# Fitting a minibinder to a Sulfitobacter NYN domain

A single phenylalanine is the only aromatic residue in the target's binding site, a patch of strands, helices and loops on an RNase NYN domain-containing protein from Sulfitobacter. Every structure and binding effect described here is computed, not measured.

Target: MKVTVLVDGSNTLFWGGEQARPELPKAVATSLVARRFQPVVFFDHSIDRWMNSAALDGLRMIAEVIIAPRGTKADALLLAACQGGKIQIISNDRFRDWRPDYPHMRKEWFVTGSIGKGQRVSFSKKLRSAPL

Starting binder, 83 residues: MSLREAVDEAVAGFDEIRKGGPRRMSRFRRVARRYMRRNRAAAPAIRLLVQLGKGGDLDLLVDFLRANPEYARLLLEIIREAQ

This is the structural model for those sequences.
């Protein structure tokens, strides 16, 4: 039984710097799968500005992908899907603009990460491995 | 059935459940929870579909299914089992 982890896919595009890198969401998802997690990756509706259909299809081979409809931010879907922090969110965003709508939001809901040498993915803390 | 037809039928079917009252919605939610247990990879999507449909205005559900048409057939399966 794999534990689900939510991924802020739009955020992961920029883990390598100011310029979006379309291969990074899959690199992050691959790292999570290798650690025996089930990633679900969220994107804003504008993801086709950054990733072509082949890149998205490649990601869909290893993770579920959810694209926010126009008028809805992926952040809103991530916060709705995380069940009050029971499911962790991979993102370097602090979601501070969402605090009025989620006053009980905690830092523990989020796990930050980075891209190292050879595009090795690291996370700021050990992910919860116990099933919910 | 085409993905477009599946979206249209899923939205119409969900609207019928919602109009059928709280008991119909409770049955739908019980079936949805069973599908989430059987398909853990799709569980976040199923949970979102249930949440988006509760609002009484189906425009957001329609927009979500248009952006993610692969989930329309899944929603239809849940609706049909809940009827």

Each variant substitutes binder residues in the current lead, initially the starting design, and is compared with that lead.

## R40H

Problem. Is R40H predicted to out-bind the current lead?

Solution. No, it roughly ties. In helix 3, both arginine and histidine rest against target M1. Histidine adds hydrogen bonds to target T4 and the K2 backbone, yet these bring no evident advantage. The lead stays.

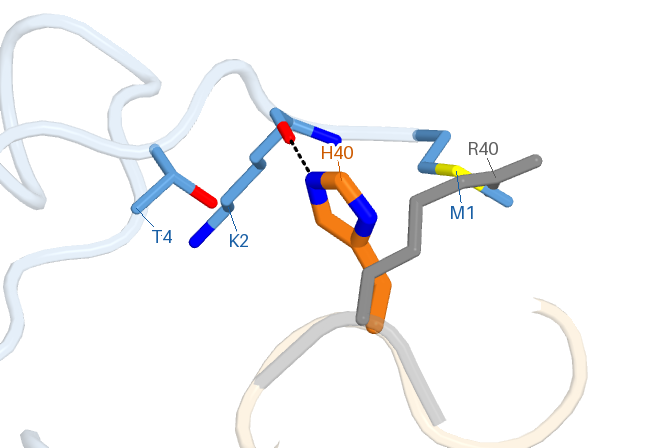
R40H beside target M1, K2 and T4, with the old side chain gray, the new one orange and target residues blue. Only one of the repeated predictions is pictured each time, with dashes for its possible hydrogen bonds; the discussion ignores those that don't recur across predictions.

## V31A+L48V

Problem. Does V31A+L48V make the modelled binder less sticky?

Solution. Yes, far less. Position 31, in helix 2, has no stable target contact either way. L48, in helix 3, touches target F42, L77 and A81, whereas the shorter valine reaches only L77. Underfilling this hydrophobic patch is a likely cause, although V31A may contribute.

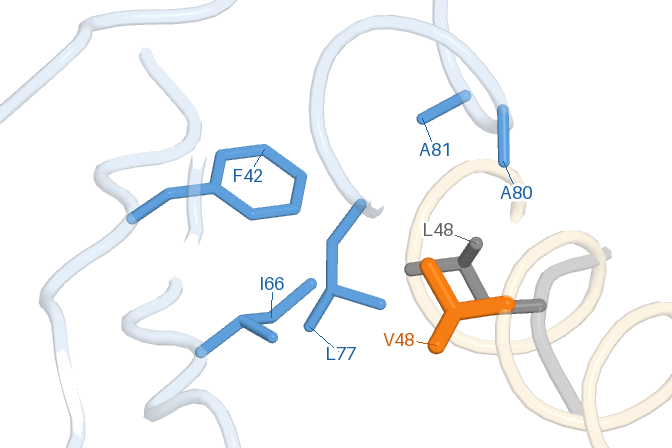
L48V with target F42, I66, L77, A80 and A81.

## A41E+L48F

Problem. Classify predicted binding with A41E+L48F as increased, decreased or unchanged.

Solution. Greatly decreased, with no reliable bound arrangement. In the lead, helix 3 holds A41 against target Q38 and E64. Glutamate there might repel E64, and a rigid ring might crowd the space L48 occupies. Either could be responsible.

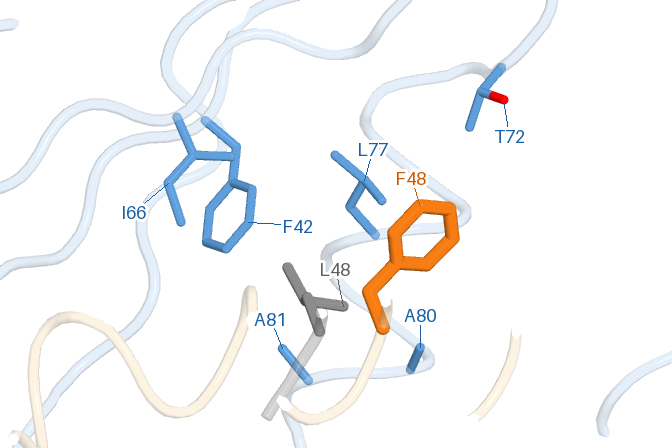
L48F with target F42, I66, T72, L77, A80 and A81.

## R40E+D63E

Problem. Does R40E+D63E strengthen the computed hold on the target?

Solution. No, it weakens. E40 still touches target M1 and adds a backbone hydrogen bond to target Q38. In helix 4, lengthening D63 to glutamate nearly removes its contact with target P69, which binder L60 now meets. The charge reversal and the altered packing cannot be judged separately.

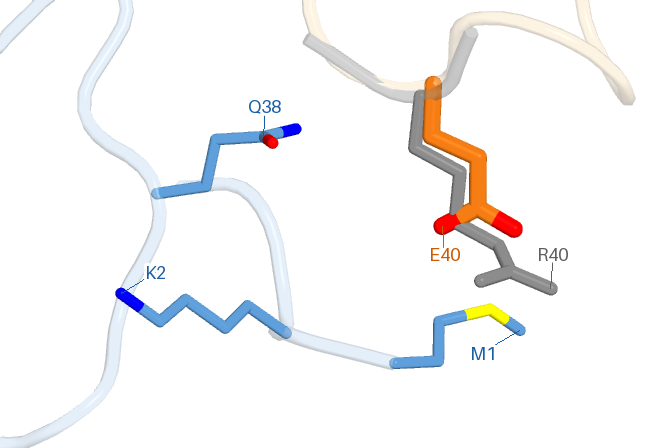
R40E with target M1, K2 and Q38.

## L48M+L60F

Problem. Is L48M+L60F expected to weaken or strengthen the grip?

Solution. Weaken it. M48 keeps target L77 and A81 but loses F42. In helix 4, F60 settles against target P69, which L60 only grazes. Flexible methionine may fit less snugly than branched leucine, though neither substitution is isolated.

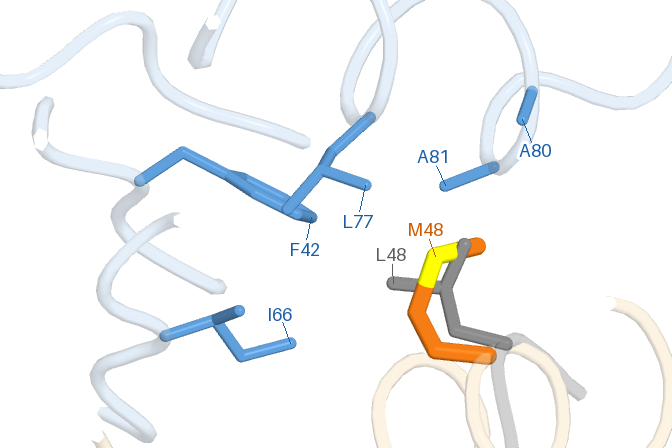
L48M with target F42, I66, L77, A80 and A81.

## P44A

Problem. How does predicted binding shift, if at all, with P44A?

Solution. Sharply downward. P44, in helix 3, lies against target L6 and V40; alanine keeps only V40. Binder A41, D63 and E70 also lose contacts with target Q38, P69 and R60, respectively, while binder L48 gains target A80 and L60 gains P69. Proline's ring probably both covers this nonpolar spot and helps seat the helix.

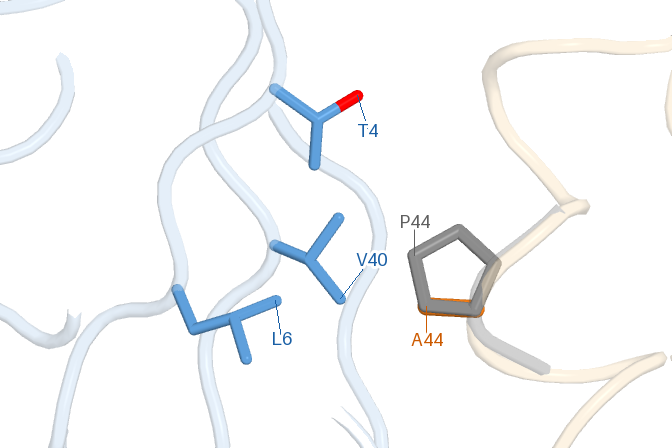
P44A with target T4, L6 and V40.

## Q51W+F64V

Problem. Can Q51W+F64V out-bind the current lead in the model?

Solution. No, it falls far short and finds no dependable placement. In the lead, Q51 of helix 3 just brushes target A80, and F64 of helix 4 covers target I66 and P69. Tryptophan may be too bulky, valine too small, or both.

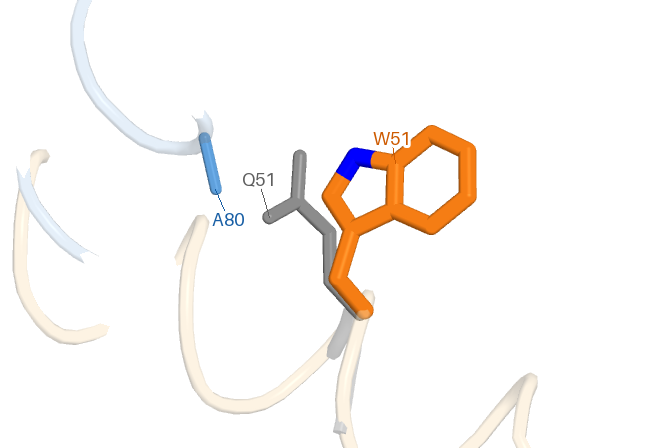
Q51W near target A80, with the variant laid onto the earlier design's pose.

## A67P

Problem. With A67P, is the binder predicted to become less sticky?

Solution. Yes, much less, and its position on the target becomes uncertain. A67 ends helix 4 against target P69. Proline lacks a backbone NH and may distort this turn, displacing neighboring binder N68.

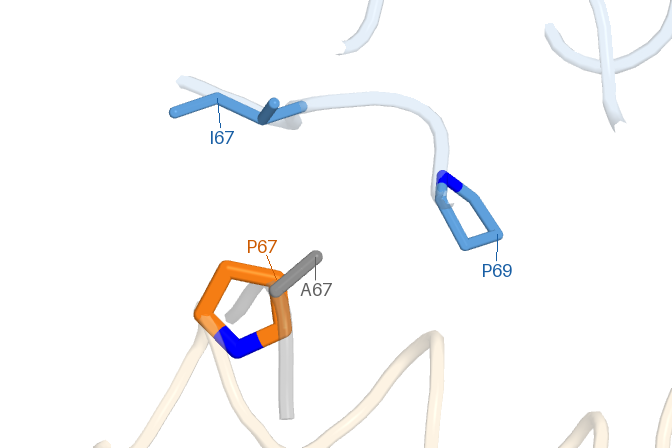
A67P near target I67 and P69, superimposed on the earlier design's pose.

## N68Y

Problem. Is computed binding increased, decreased or unchanged by N68Y?

Solution. Heavily decreased, with no trustworthy docking. N68, in the loop after helix 4, nestles against target I66 and I67 and hydrogen-bonds to the I67 backbone. Tyrosine is probably too large to reproduce this close fit along a strand.

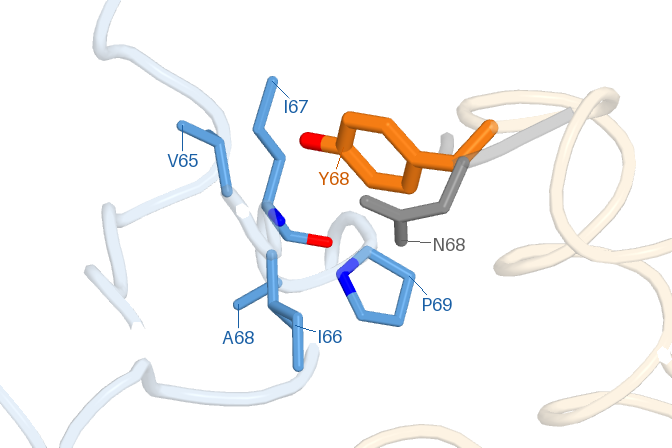
N68Y near target V65, I66, I67, A68 and P69, overlaid on the earlier design's pose.

## R40G+L52F

Problem. Does R40G+L52F strengthen predicted binding?

Solution. Yes, it does. G40 gives up arginine's contact with target M1 and makes a backbone hydrogen bond to target Q38. Further along helix 3, F52 reaches target L77, where L52 has no lasting contact. The ring plausibly extends the hydrophobic interface, but the credit cannot be divided. This variant becomes the current lead.

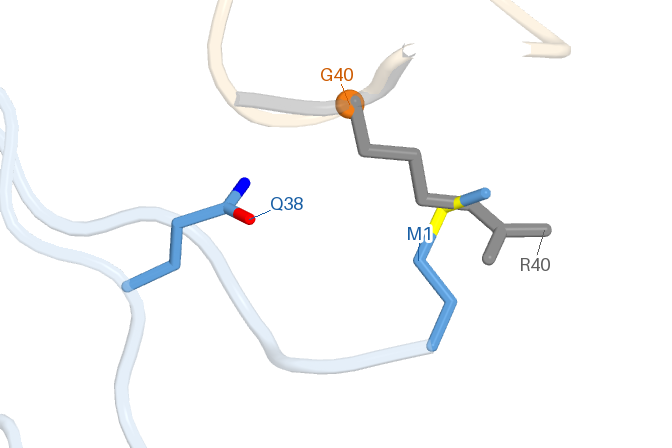
R40G with target M1 and Q38.

## A42K

Problem. Does A42K weaken or strengthen the modelled grip?

Solution. It strengthens it. A42, in helix 3, scarcely reaches target E64, whereas lysine lies against it and forms a salt bridge. The backbone bond from binder G40 moves from target Q38 to T4, and binder A67 and E70 lose target P69 and R60, respectively. The new charge pair apparently outweighs these losses, and A42K joins the lead.

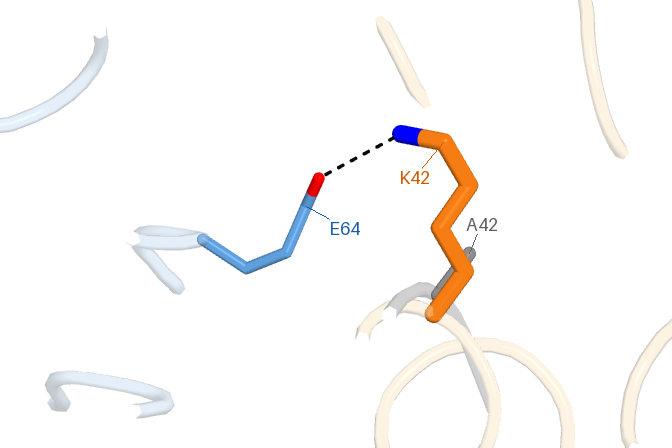
A42K with target E64.

## V7I+E70Q

Problem. Which way, if any, does V7I+E70Q move predicted binding?

Solution. Upward. Position 7, in helix 1, makes no persistent target contact before or after. In helix 5, E70 only skims target R60 and V65, while Q70 hydrogen-bonds to the V65 backbone. An amide can donate a hydrogen bond where a carboxylate cannot, which may explain the gain, though V7I could help indirectly. Both are carried forward, and binder G40 regains its bond to target Q38.

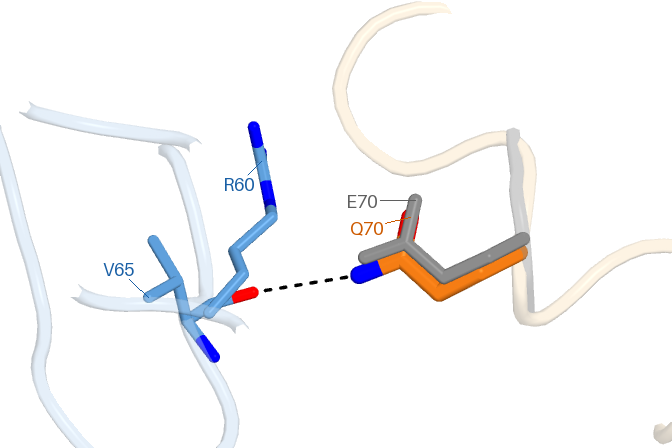
E70Q with target R60 and V65.

## R47V

Problem. Is R47V expected to out-bind the current lead?

Solution. No, they finish about level. In helix 3, valine keeps arginine's contact with target Q83 but not its hydrogen bond. Binder P44 and L48 gain target T4 and I66, respectively, while binder G40 and A41 lose target Q38. These changes may cancel. The lead keeps R47.

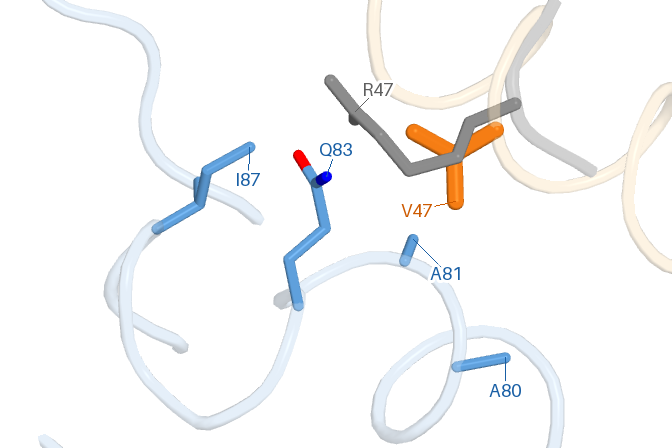
R47V with target A80, A81, Q83 and I87.

## L48N

Problem. Does L48N reduce the binder's computed stickiness?

Solution. Yes, drastically, leaving no convincing complex. In the lead, L48 sits among target F42, L77, A80 and A81. Asparagine is similar in size but polar, and these nonpolar side chains offer it no hydrogen-bond partners. This lone substitution suggests that the position needs hydrophobic character.

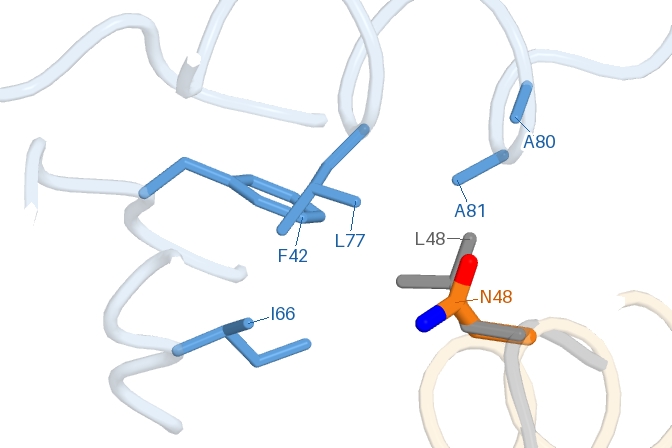
L48N near target F42, I66, L77, A80 and A81, placed on the earlier design's pose.

## P44K+R47S

Problem. Classify the predicted effect of P44K+R47S on binding.

Solution. Decreased. K44 keeps target V40 and reaches A81, hydrogen-bonding to its backbone, but abandons L6. S47 loses the hydrogen bond to target Q83 and hardly touches it, and binder L48 loses target L77. Uncovering L6 echoes P44A, although serine may share the blame.

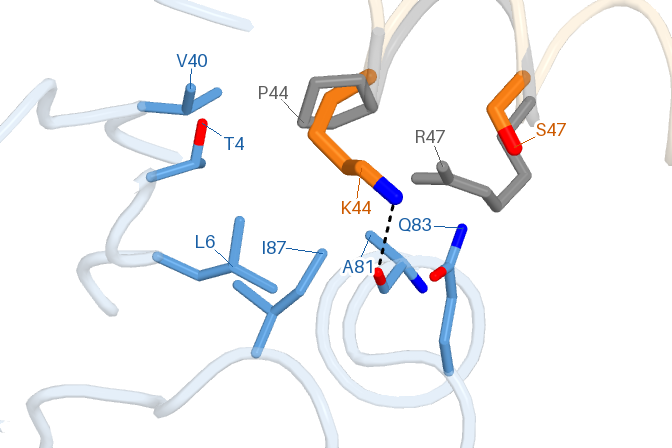
P44K+R47S with target T4, L6, V40, A81, Q83 and I87.

## N68S

Problem. Does N68S tighten the modelled hold?

Solution. No, it becomes far weaker. Serine preserves the hydrogen bond to the target I67 backbone but loses the packing against I66 and I67. The bond alone seems insufficient; asparagine's size appears to matter too.

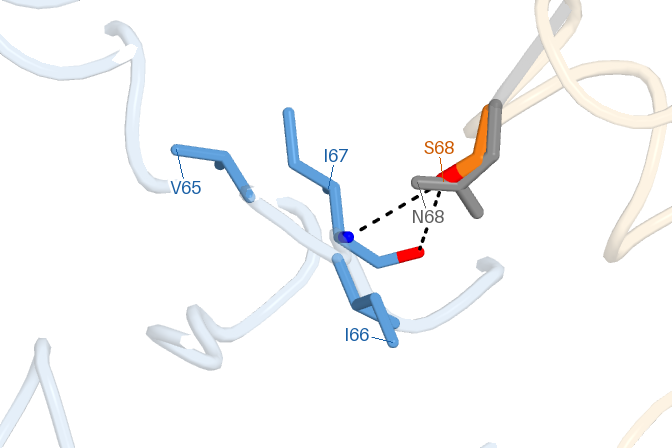
N68S with target V65, I66 and I67.

## L60V+N68Y

Problem. Is the predicted grip weaker or stronger with L60V+N68Y?

Solution. Far weaker, with no credible binding position. In the lead, L60 only grazes target P69 and T72, while N68 fits against target I66 and I67. N68Y alone behaves similarly in the starting design, so tyrosine probably accounts for the loss, and valine does not rescue it.

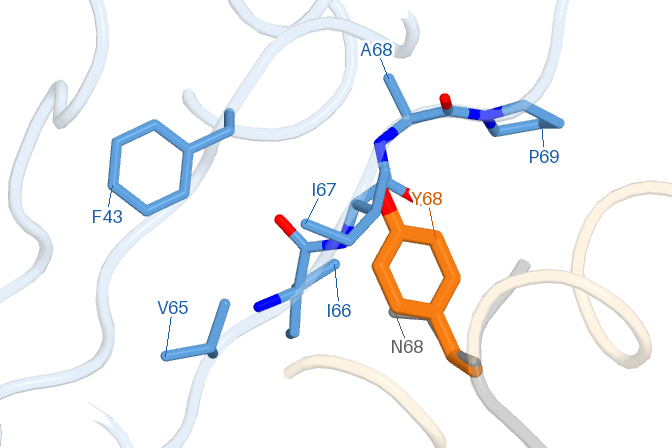
N68Y near target F43, V65, I66, I67, A68 and P69, with the variant set onto the earlier design's pose.

## The resulting design

The best design overall carries V7I+R40G+A42K+L52F+E70Q. It is predicted to bind far better than the start, with a confidently modelled interface.

Final binder: MSLREAIDEAVAGFDEIRKGGPRRMSRFRRVARRYMRRNGAKAPAIRLLVQFGKGGDLDLLVDFLRANPQYARLLLEIIREAQ

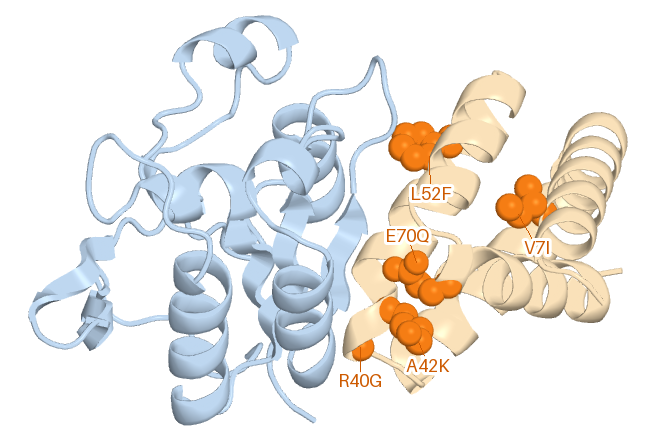
The whole final complex, with the target pale blue, the binder pale orange and side chains that differ from the start as orange spheres.

## What this target wants

The predictions favor closely fitted nonpolar side chains: binder P44 on target L6 and V40, L48 among target F42, L77, A80 and A81, and F64 on target I66 and P69. Binder F52 extends this surface at target L77, although it is never tested alone.

Along the target strand from E64 to I67, they favor matched polar groups. Binder K42 pairs with E64, Y71 hydrogen-bonds to E64 while covering I66, and the amides of Q70 and N68 engage the V65 and I67 backbone. Binder positions 40 and 47 appear more tolerant.

The predictions argue against replacing binder P44, making position 48 polar, introducing proline at 67, or swapping N68 for something smaller or much larger. Other hydrophobic residues at 48 also fare worse, though only in paired substitutions. An added hydrogen bond does not by itself ensure better predicted binding, especially when nearby packing is lost.